User: The target is an inorganic diphosphatase from the Terrabacteria group.

Target sequence: MKPDLGAWLGKRVRVDVDRPLGSTHPLFPELRYPLNYGEIPGTLGGDGHPIDAYLLGWEEPLREAEGIVIAILVRADDAEDKLVVAREGTSWTDEEILEQVAFQERYFRTRLRR

Starting binder: QSREERRRRRRRLLKRLEQDIALLRKIIRERREEARNGENSEEIEAEIEEMLRILRRLEEMVRELEREEEEELLQ

Backbone model:
């Protein structure tokens, strides 16, 4: 049973980035990150590790950033749902969010929850 | 301190490797379905074989890190 991440919606969080924008996975280069991706320290997700998050609204690679949780990516076929964290002051439609995360989410049965 | 930092780094690396393994398995599954449904199956099968090699290497890395974790705890 995965934890319900709804309480995170609207919260300001810090994301530590370990997959910076423009990076490729060192072992399979087909997985290129067109955005910054990382985890929210001090949290526990469905897999027992910190919750992973996509960062939207930055155009350069980061090591960390603070933003607002604007959506949950609910993965029906995975142990952990993911969060979408946006740069403060930006606005994103559901379609824009799904387009931004599709590079990785296309391999999962994902729905957006806001 | 230094020991604690090494353990934290190892655990983070293990997390990402396990996630990478899971993702790669899904990619392989999708590529196998494409090979059954279309042309260019020879090219797709070659890609699958390369991905399986990578998967085995990732699994070895996980086992090695798990062994290192256990050895450090026994010391």
């Amino acid at each position: 049973m995965k934890p319900d991440l709804g309480a995170w919606l609207g919260k300001r969080v810090r994301v530590d980035v370990d997959r910076p924008l423009g990076s490729t996975h060192p072992l399979f280069p087909e997985l290129r990150y067109p955005l910054n991706y990382g985890e929210i320290p001090g949290t526990l997700g469905g897999d027992g590790h910190p919750i992973d998050a996509y960062l939207l609204g930055w155009e350069e690679p980061l090591r960390e950033a603070e933003g607002i949780v604007i959506a949950i990516l609910v993965r029906a076929d995975d142990a952990e749902d993911k969060l979408v964290v946006a740069r403060e002051g930006t606005s994103w439609t559901d379609e824009e969010i799904l387009e931004q995360v599709a590079f990785q989410e296309r391999y999962f049965r994902t729905r957006l929850r806001r | 301190q230094s020991r604690e930092e090494r353990r934290r780094r190892r655990r983070r690396l293990l997390k990402r490797l396990e996630q990478d393994i899971a993702l790669l398995r899904k990619i392989i599954r999708e590529r196998r379905e494409e090979a059954r449904n279309g042309e260019n199956s020879e090219e797709i099968e070659a890609e699958i074989e390369e991905m399986l090699r990578i998967l085995r290497r990732l699994e070895e890395m996980v086992r090695e890190l798990e062994r290192e974790e256990e050895e450090e705890l026994l010391q």

Expert: All structures and changes in binding discussed here are computed predictions, not measurements.

User: What does R11→Q do? This arginine in the binder's first helix only grazes the target's H49.

Expert: It is predicted to boost binding, so this candidate becomes the parent sequence. Q11 grazes H49 too, and the contacts don't explain the gain.

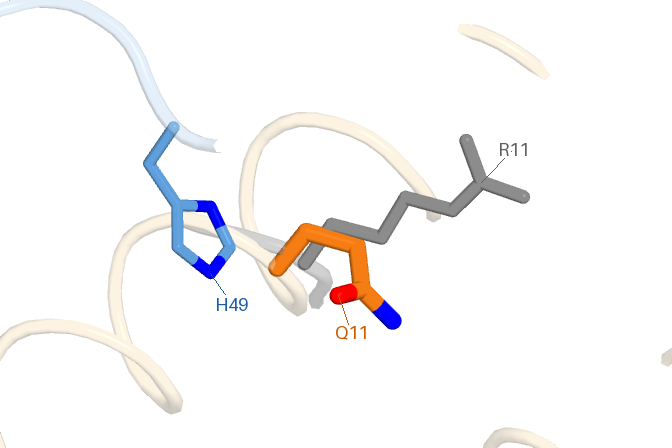
R11→Q beside the target's H49, with the old side chain gray, the new one orange and target residues blue. In every panel, a dashed line is a polar contact in that particular model; the text follows the consensus of the predictions, so the two can differ.

User: Next is E30→L, farther along that helix, where the glutamate brushes the target's Y107.

Expert: It scores below the parent sequence and is dropped. Leucine makes equally faint contact with Y107, so it may give up a polar group without gaining useful packing.

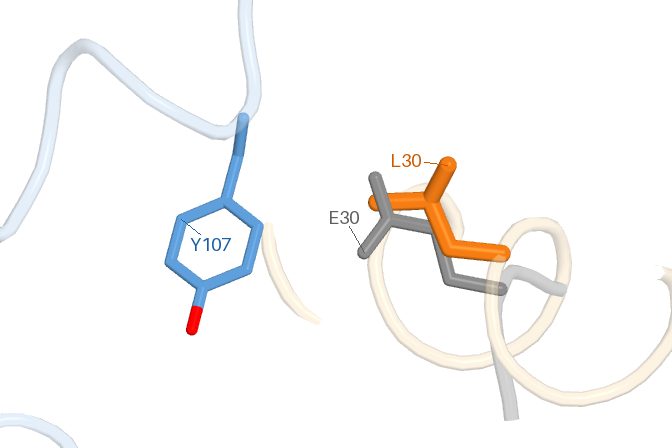
E30→L near the target's Y107.

User: And L24→T? That first-helix leucine packs against the target's F28.

Expert: The mutation is predicted to be damaging and isn't kept. T24 still meets F28, but the binder's neighboring L23 loses the target's L31 and F108. In this parent sequence, the smaller side chain may unsettle the surrounding hydrophobic packing.

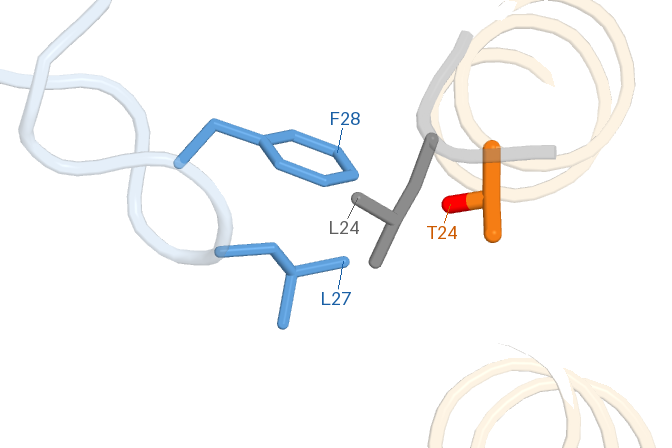
L24→T with the target's L27 and F28.

User: What about E18→K/K26→G, both in the first helix? E18 has no steady contact, while K26 forms a salt bridge with the target's D77 and lies against its Y107 and F108.

Expert: This candidate is expected to be a stronger binder and becomes the parent sequence. K18 lightly touches the target's D47 and H49, G26 barely reaches Y107, and the binder shifts position. Its R29 takes over the bridge to D77, its A22 settles on F108, and its D20 meets the target's L27. Meanwhile, its R16 loses salt bridges to the target's D18 and D52, and its D20 loses one to R19. Removing the long lysine may let the helix reseat, but neither mutation can be credited alone.

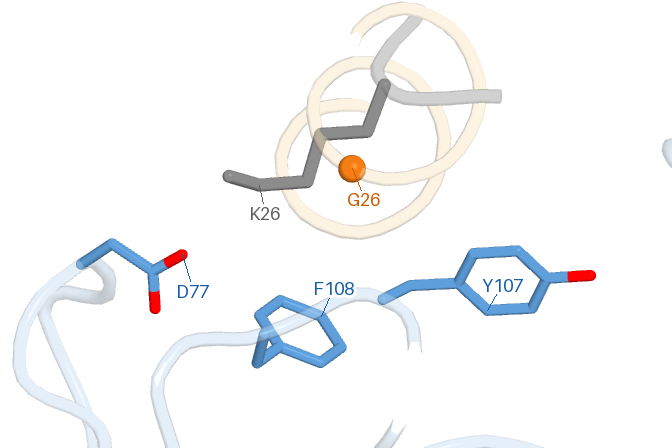
K26→G with the target's D77, Y107 and F108.

User: How does L24→I/R29→V fare? L24 rests on the target's F28. R29 pairs with its D77, hydrogen-bonds to the backbone of Y107 and sits near the like-charged R109.

Expert: The pair is predicted to diminish binding, so the parent sequence stays. I24 keeps F28, but V29 has no steady partner, and the binder's L23 loses F108. Valine cannot replace arginine's polar interactions, a plausible cause, though isoleucine may contribute.

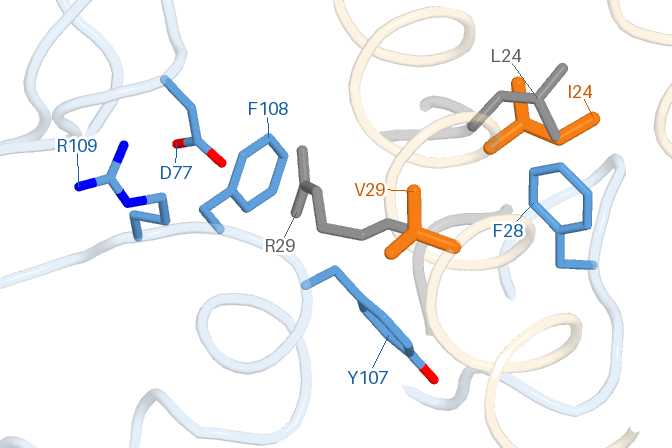
L24→I/R29→V with the target's F28, D77, Y107, F108 and R109.

User: What happens with E30→Y? In the current parent sequence, E30 forms a salt bridge with the target's R106 and packs against Y107.

Expert: Tyrosine is predicted to be advantageous and is carried forward. It packs against both R106 and Y107, although the binder's R29 loses its backbone hydrogen bond. A broad aromatic ring can cover an arginine and another ring, which may outweigh the lost charge pair and offer what leucine couldn't.

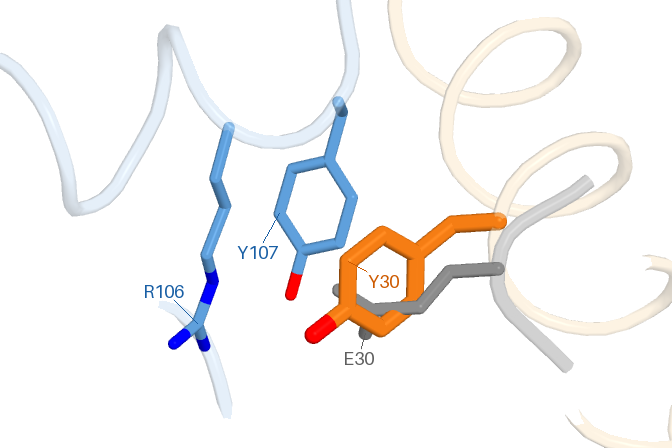
E30→Y against the target's R106 and Y107.

User: And E45→R, at a second-helix position with no steady target contact?

Expert: The charge reversal is predicted to be tolerated, with no real gain, and isn't adopted. Arginine finds no partner either.

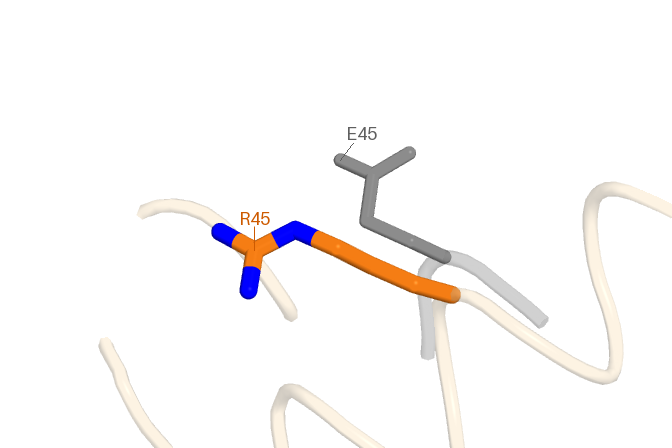
E45→R, with no target residue close enough to draw.

User: Consider A22→S/L24→T. In the first helix, A22 now just skims the target's D78 and F108, and L24 packs on its F28.

Expert: This candidate scores above the parent sequence and replaces it. S22 hydrogen-bonds to D78, and T24 keeps F28. The binder's L23 gains the target's H25, while its L58 loses packing on the target's L27. A small hydroxyl suits the nearby carboxylate, making serine a tempting explanation. However, L24→T alone scored lower in a different parent sequence, and serine never appears as a single mutation, so the credit stays with the pair.

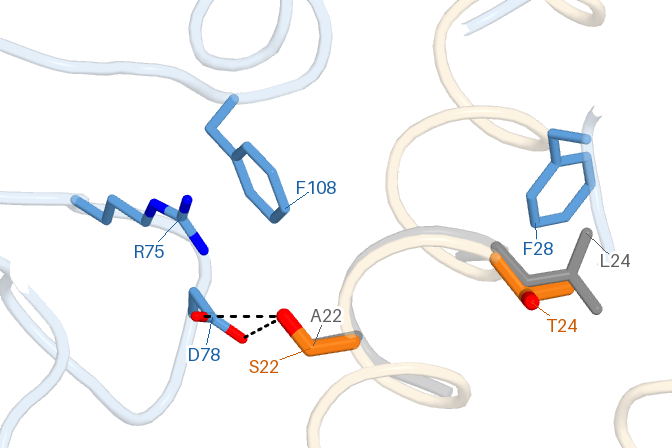
A22→S/L24→T with the target's F28, R75, D78 and F108.

User: What of R16→E/N37→Q in the first helix? R16 sits near the target's like-charged R19, and N37 has no lasting contact.

Expert: Predicted binding is about the same, and the parent sequence stands. Neither new residue holds a target contact, so the apparent repulsion from R19 may cost little.

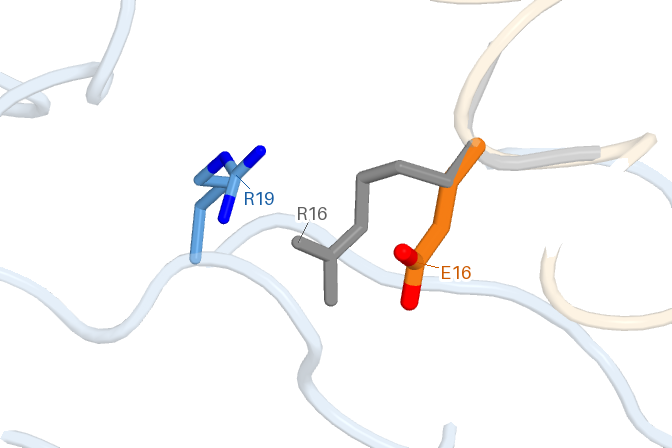
R16→E near the target's R19.

User: And R32→Q/L58→I? R32, in the first helix, has no steady partner, and L58, in the second, barely reaches the target's L27.

Expert: The pair scores level with the parent sequence and is set aside. Q32 makes no steady contact and I58 only grazes L27, leaving the interface much as it was.

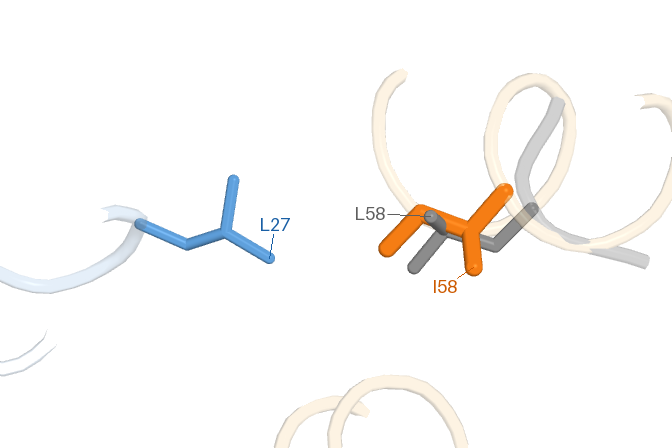
L58→I near the target's L27.

User: Does E39→I matter? The binder's E39 lies in the loop between its helices, without a steady target contact.

Expert: It is predicted to be neutral and isn't kept. Isoleucine doesn't engage the target either, so its hydrophobic surface seems to go unused.

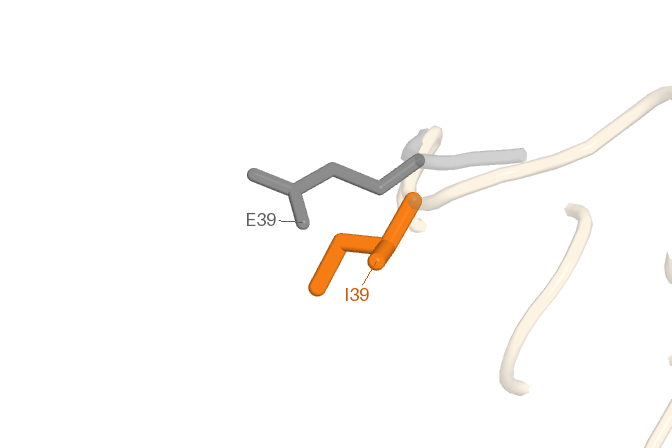
The binder's E39→I, with no target residue close enough to draw.

User: How about E49→R/E60→A? Neither second-helix glutamate has a stable contact with the target.

Expert: Both together are predicted to be tolerated, without improving on the parent sequence, which stays. The replacements also remain out of contact, suggesting that these charges matter little to the interface.

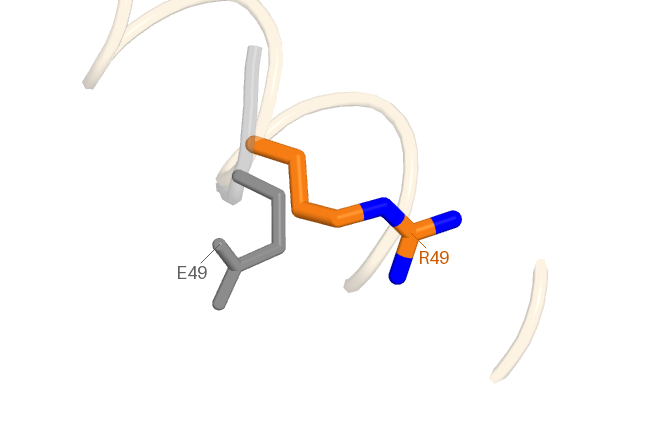
E49→R, with no target residue close enough to draw.

User: What does R16→E/E43→R give? R16 is near the target's R19, and E43, in the second helix, has no steady partner.

Expert: Predicted binding hardly moves, so neither mutation is retained. This time E16 forms a salt bridge with R19, while R43 stays unengaged. Both candidates containing E16 score like the parent sequence, with or without that bridge, so it probably adds little.

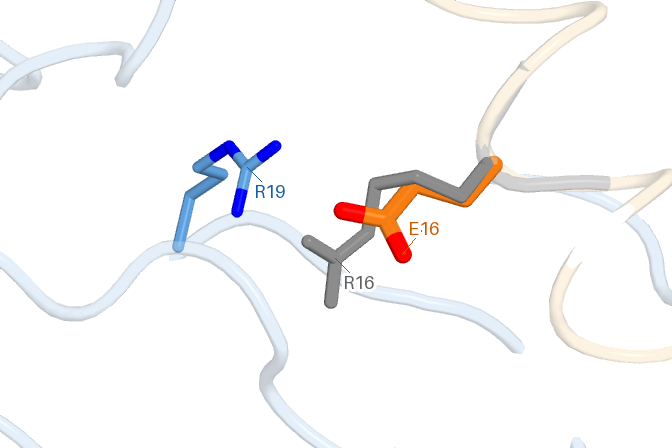
R16→E with the target's R19.

User: Next is Q11→I/S22→N. Q11 brushes the target's H49, and S22 hydrogen-bonds to its D78.

Expert: This candidate is expected to be a weaker binder and is discarded. I11 loses the touch on H49, while N22 still bonds to D78. Asparagine may fit less comfortably than serine, or β-branched isoleucine may suit the helix less than glutamine. The contacts don't settle it.

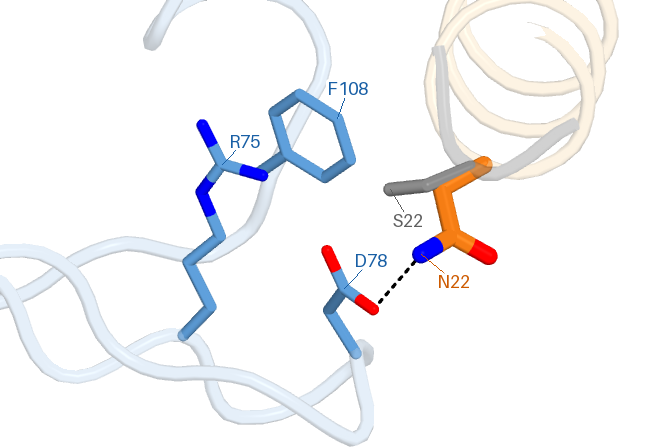
S22→N with the target's R75, D78 and F108.

User: And T24→Y/I27→W? The binder's T24 lies against the target's F28, and its I27, also in the first helix, against F28 and Y107.

Expert: The candidate scores far below the parent sequence and is rejected. Y24 trades F28 for the target's L27, packing on it and hydrogen-bonding to its backbone. W27 keeps F28 but loses Y107. The binder's L23 leaves H25 and F28 for the target's Q104. The large rings probably crowd a closely fitted patch, though their separate effects are unknown.

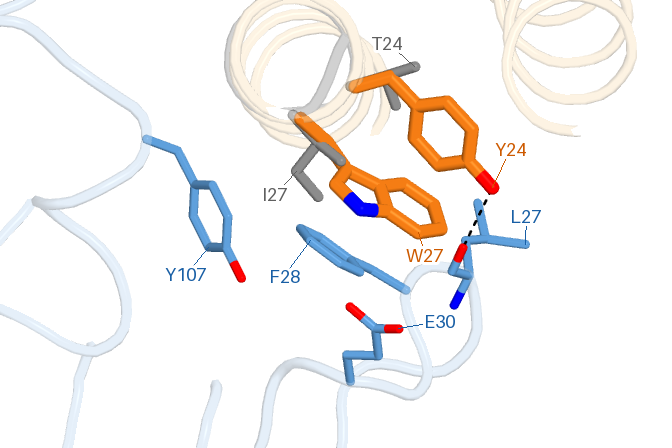
T24→Y/I27→W with the target's L27, F28, E30 and Y107.

User: What about Y30→E, where the tyrosine packs against the target's R106 and Y107?

Expert: It is predicted to diminish binding, so tyrosine stays. E30 restores the salt bridge with R106 and still meets Y107, which the binder's L23 now touches too. This agrees with the earlier swap in the opposite direction: aromatic packing seems worth more here than the charge pair.

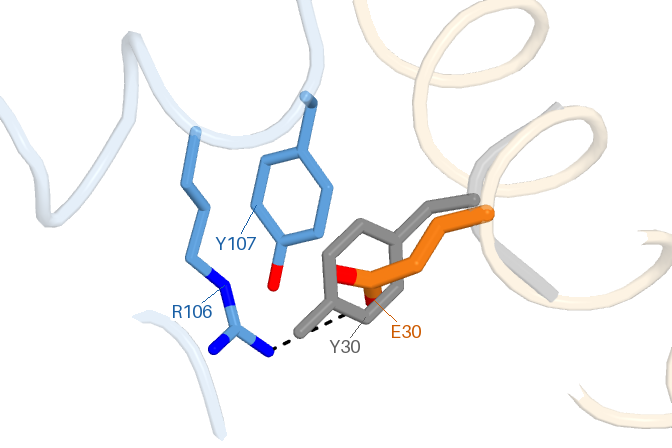
Y30→E with the target's R106 and Y107.

User: How does R9→L do? This arginine, early in the first helix, has no steady target contact.

Expert: It scores about the same, leaving the parent sequence in place. Leucine also finds nothing on the target to pack against.

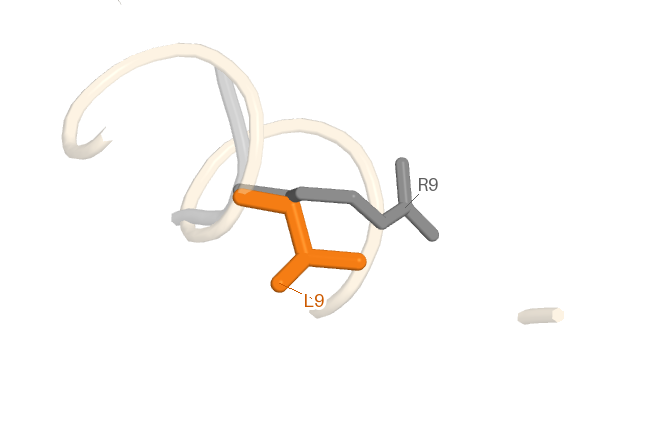
R9→L, with no target residue close enough to draw.

User: And L13→M, another first-helix position without a lasting contact?

Expert: It is predicted to be tolerated but brings no gain and isn't adopted. One hydrophobic side chain replaces another, still without engaging the target.

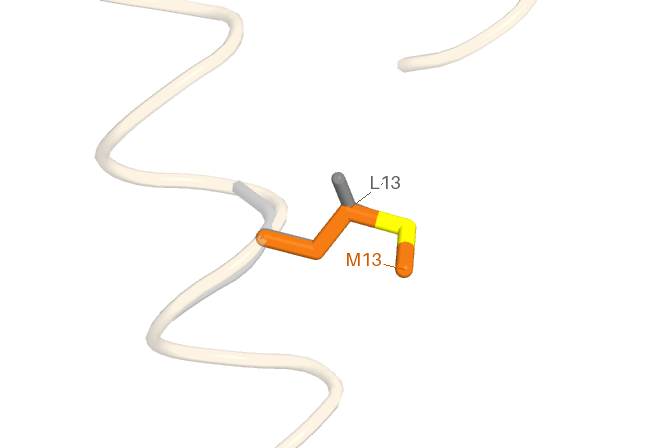
L13→M, with no target residue close enough to draw.

User: Which design comes out best overall?

Expert: The one carrying R11→Q/E18→K/A22→S/L24→T/K26→G/E30→Y. It scores far above the starting binder, and its interface is predicted with confidence.

Final binder: QSREERRRRRQRLLKRLKQDISLTRGIIRYRREEARNGENSEEIEAEIEEMLRILRRLEEMVRELEREEEEELLQ

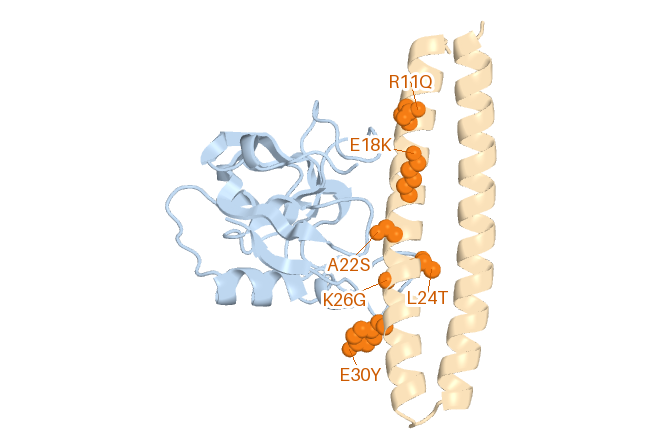
The final complex, with the target pale blue, the binder pale orange and the side chains that differ from the start as orange spheres.

User: What does this target want from a binder?

Expert: The predictions favor an interface carried mainly by the first helix, with a compact, largely hydrophobic center. The binder's L23, T24 and I27, joined by M51 from the second helix, gather around the target's F28. L23 also meets H25 and L31, and I27 reaches Y107. Beside them, position 30 favors tyrosine over glutamate for covering the target's R106 and Y107, while leucine scores below glutamate.

Polar side chains flank this center. The binder's K15 forms salt bridges with the target's E39 and D52, and its Q19 and D20 hydrogen-bond to D52 and H25, respectively, although none of these positions is varied. The best design also has K18 bonding to the target's H49, a small hydroxyl at 22 for D78, arginine at 29 for D77, and glycine at 26, each supported only by paired mutations. Glutamine is preferred to arginine at 11.

Above all, the predictions argue against bulky aromatics at 24 and 27 together. They also disfavor the pairs that put valine at 29 with isoleucine at 24, or asparagine at 22 with isoleucine at 11. Reversing the charge at 16, or changing residues that don't reach the target, offers little predicted benefit.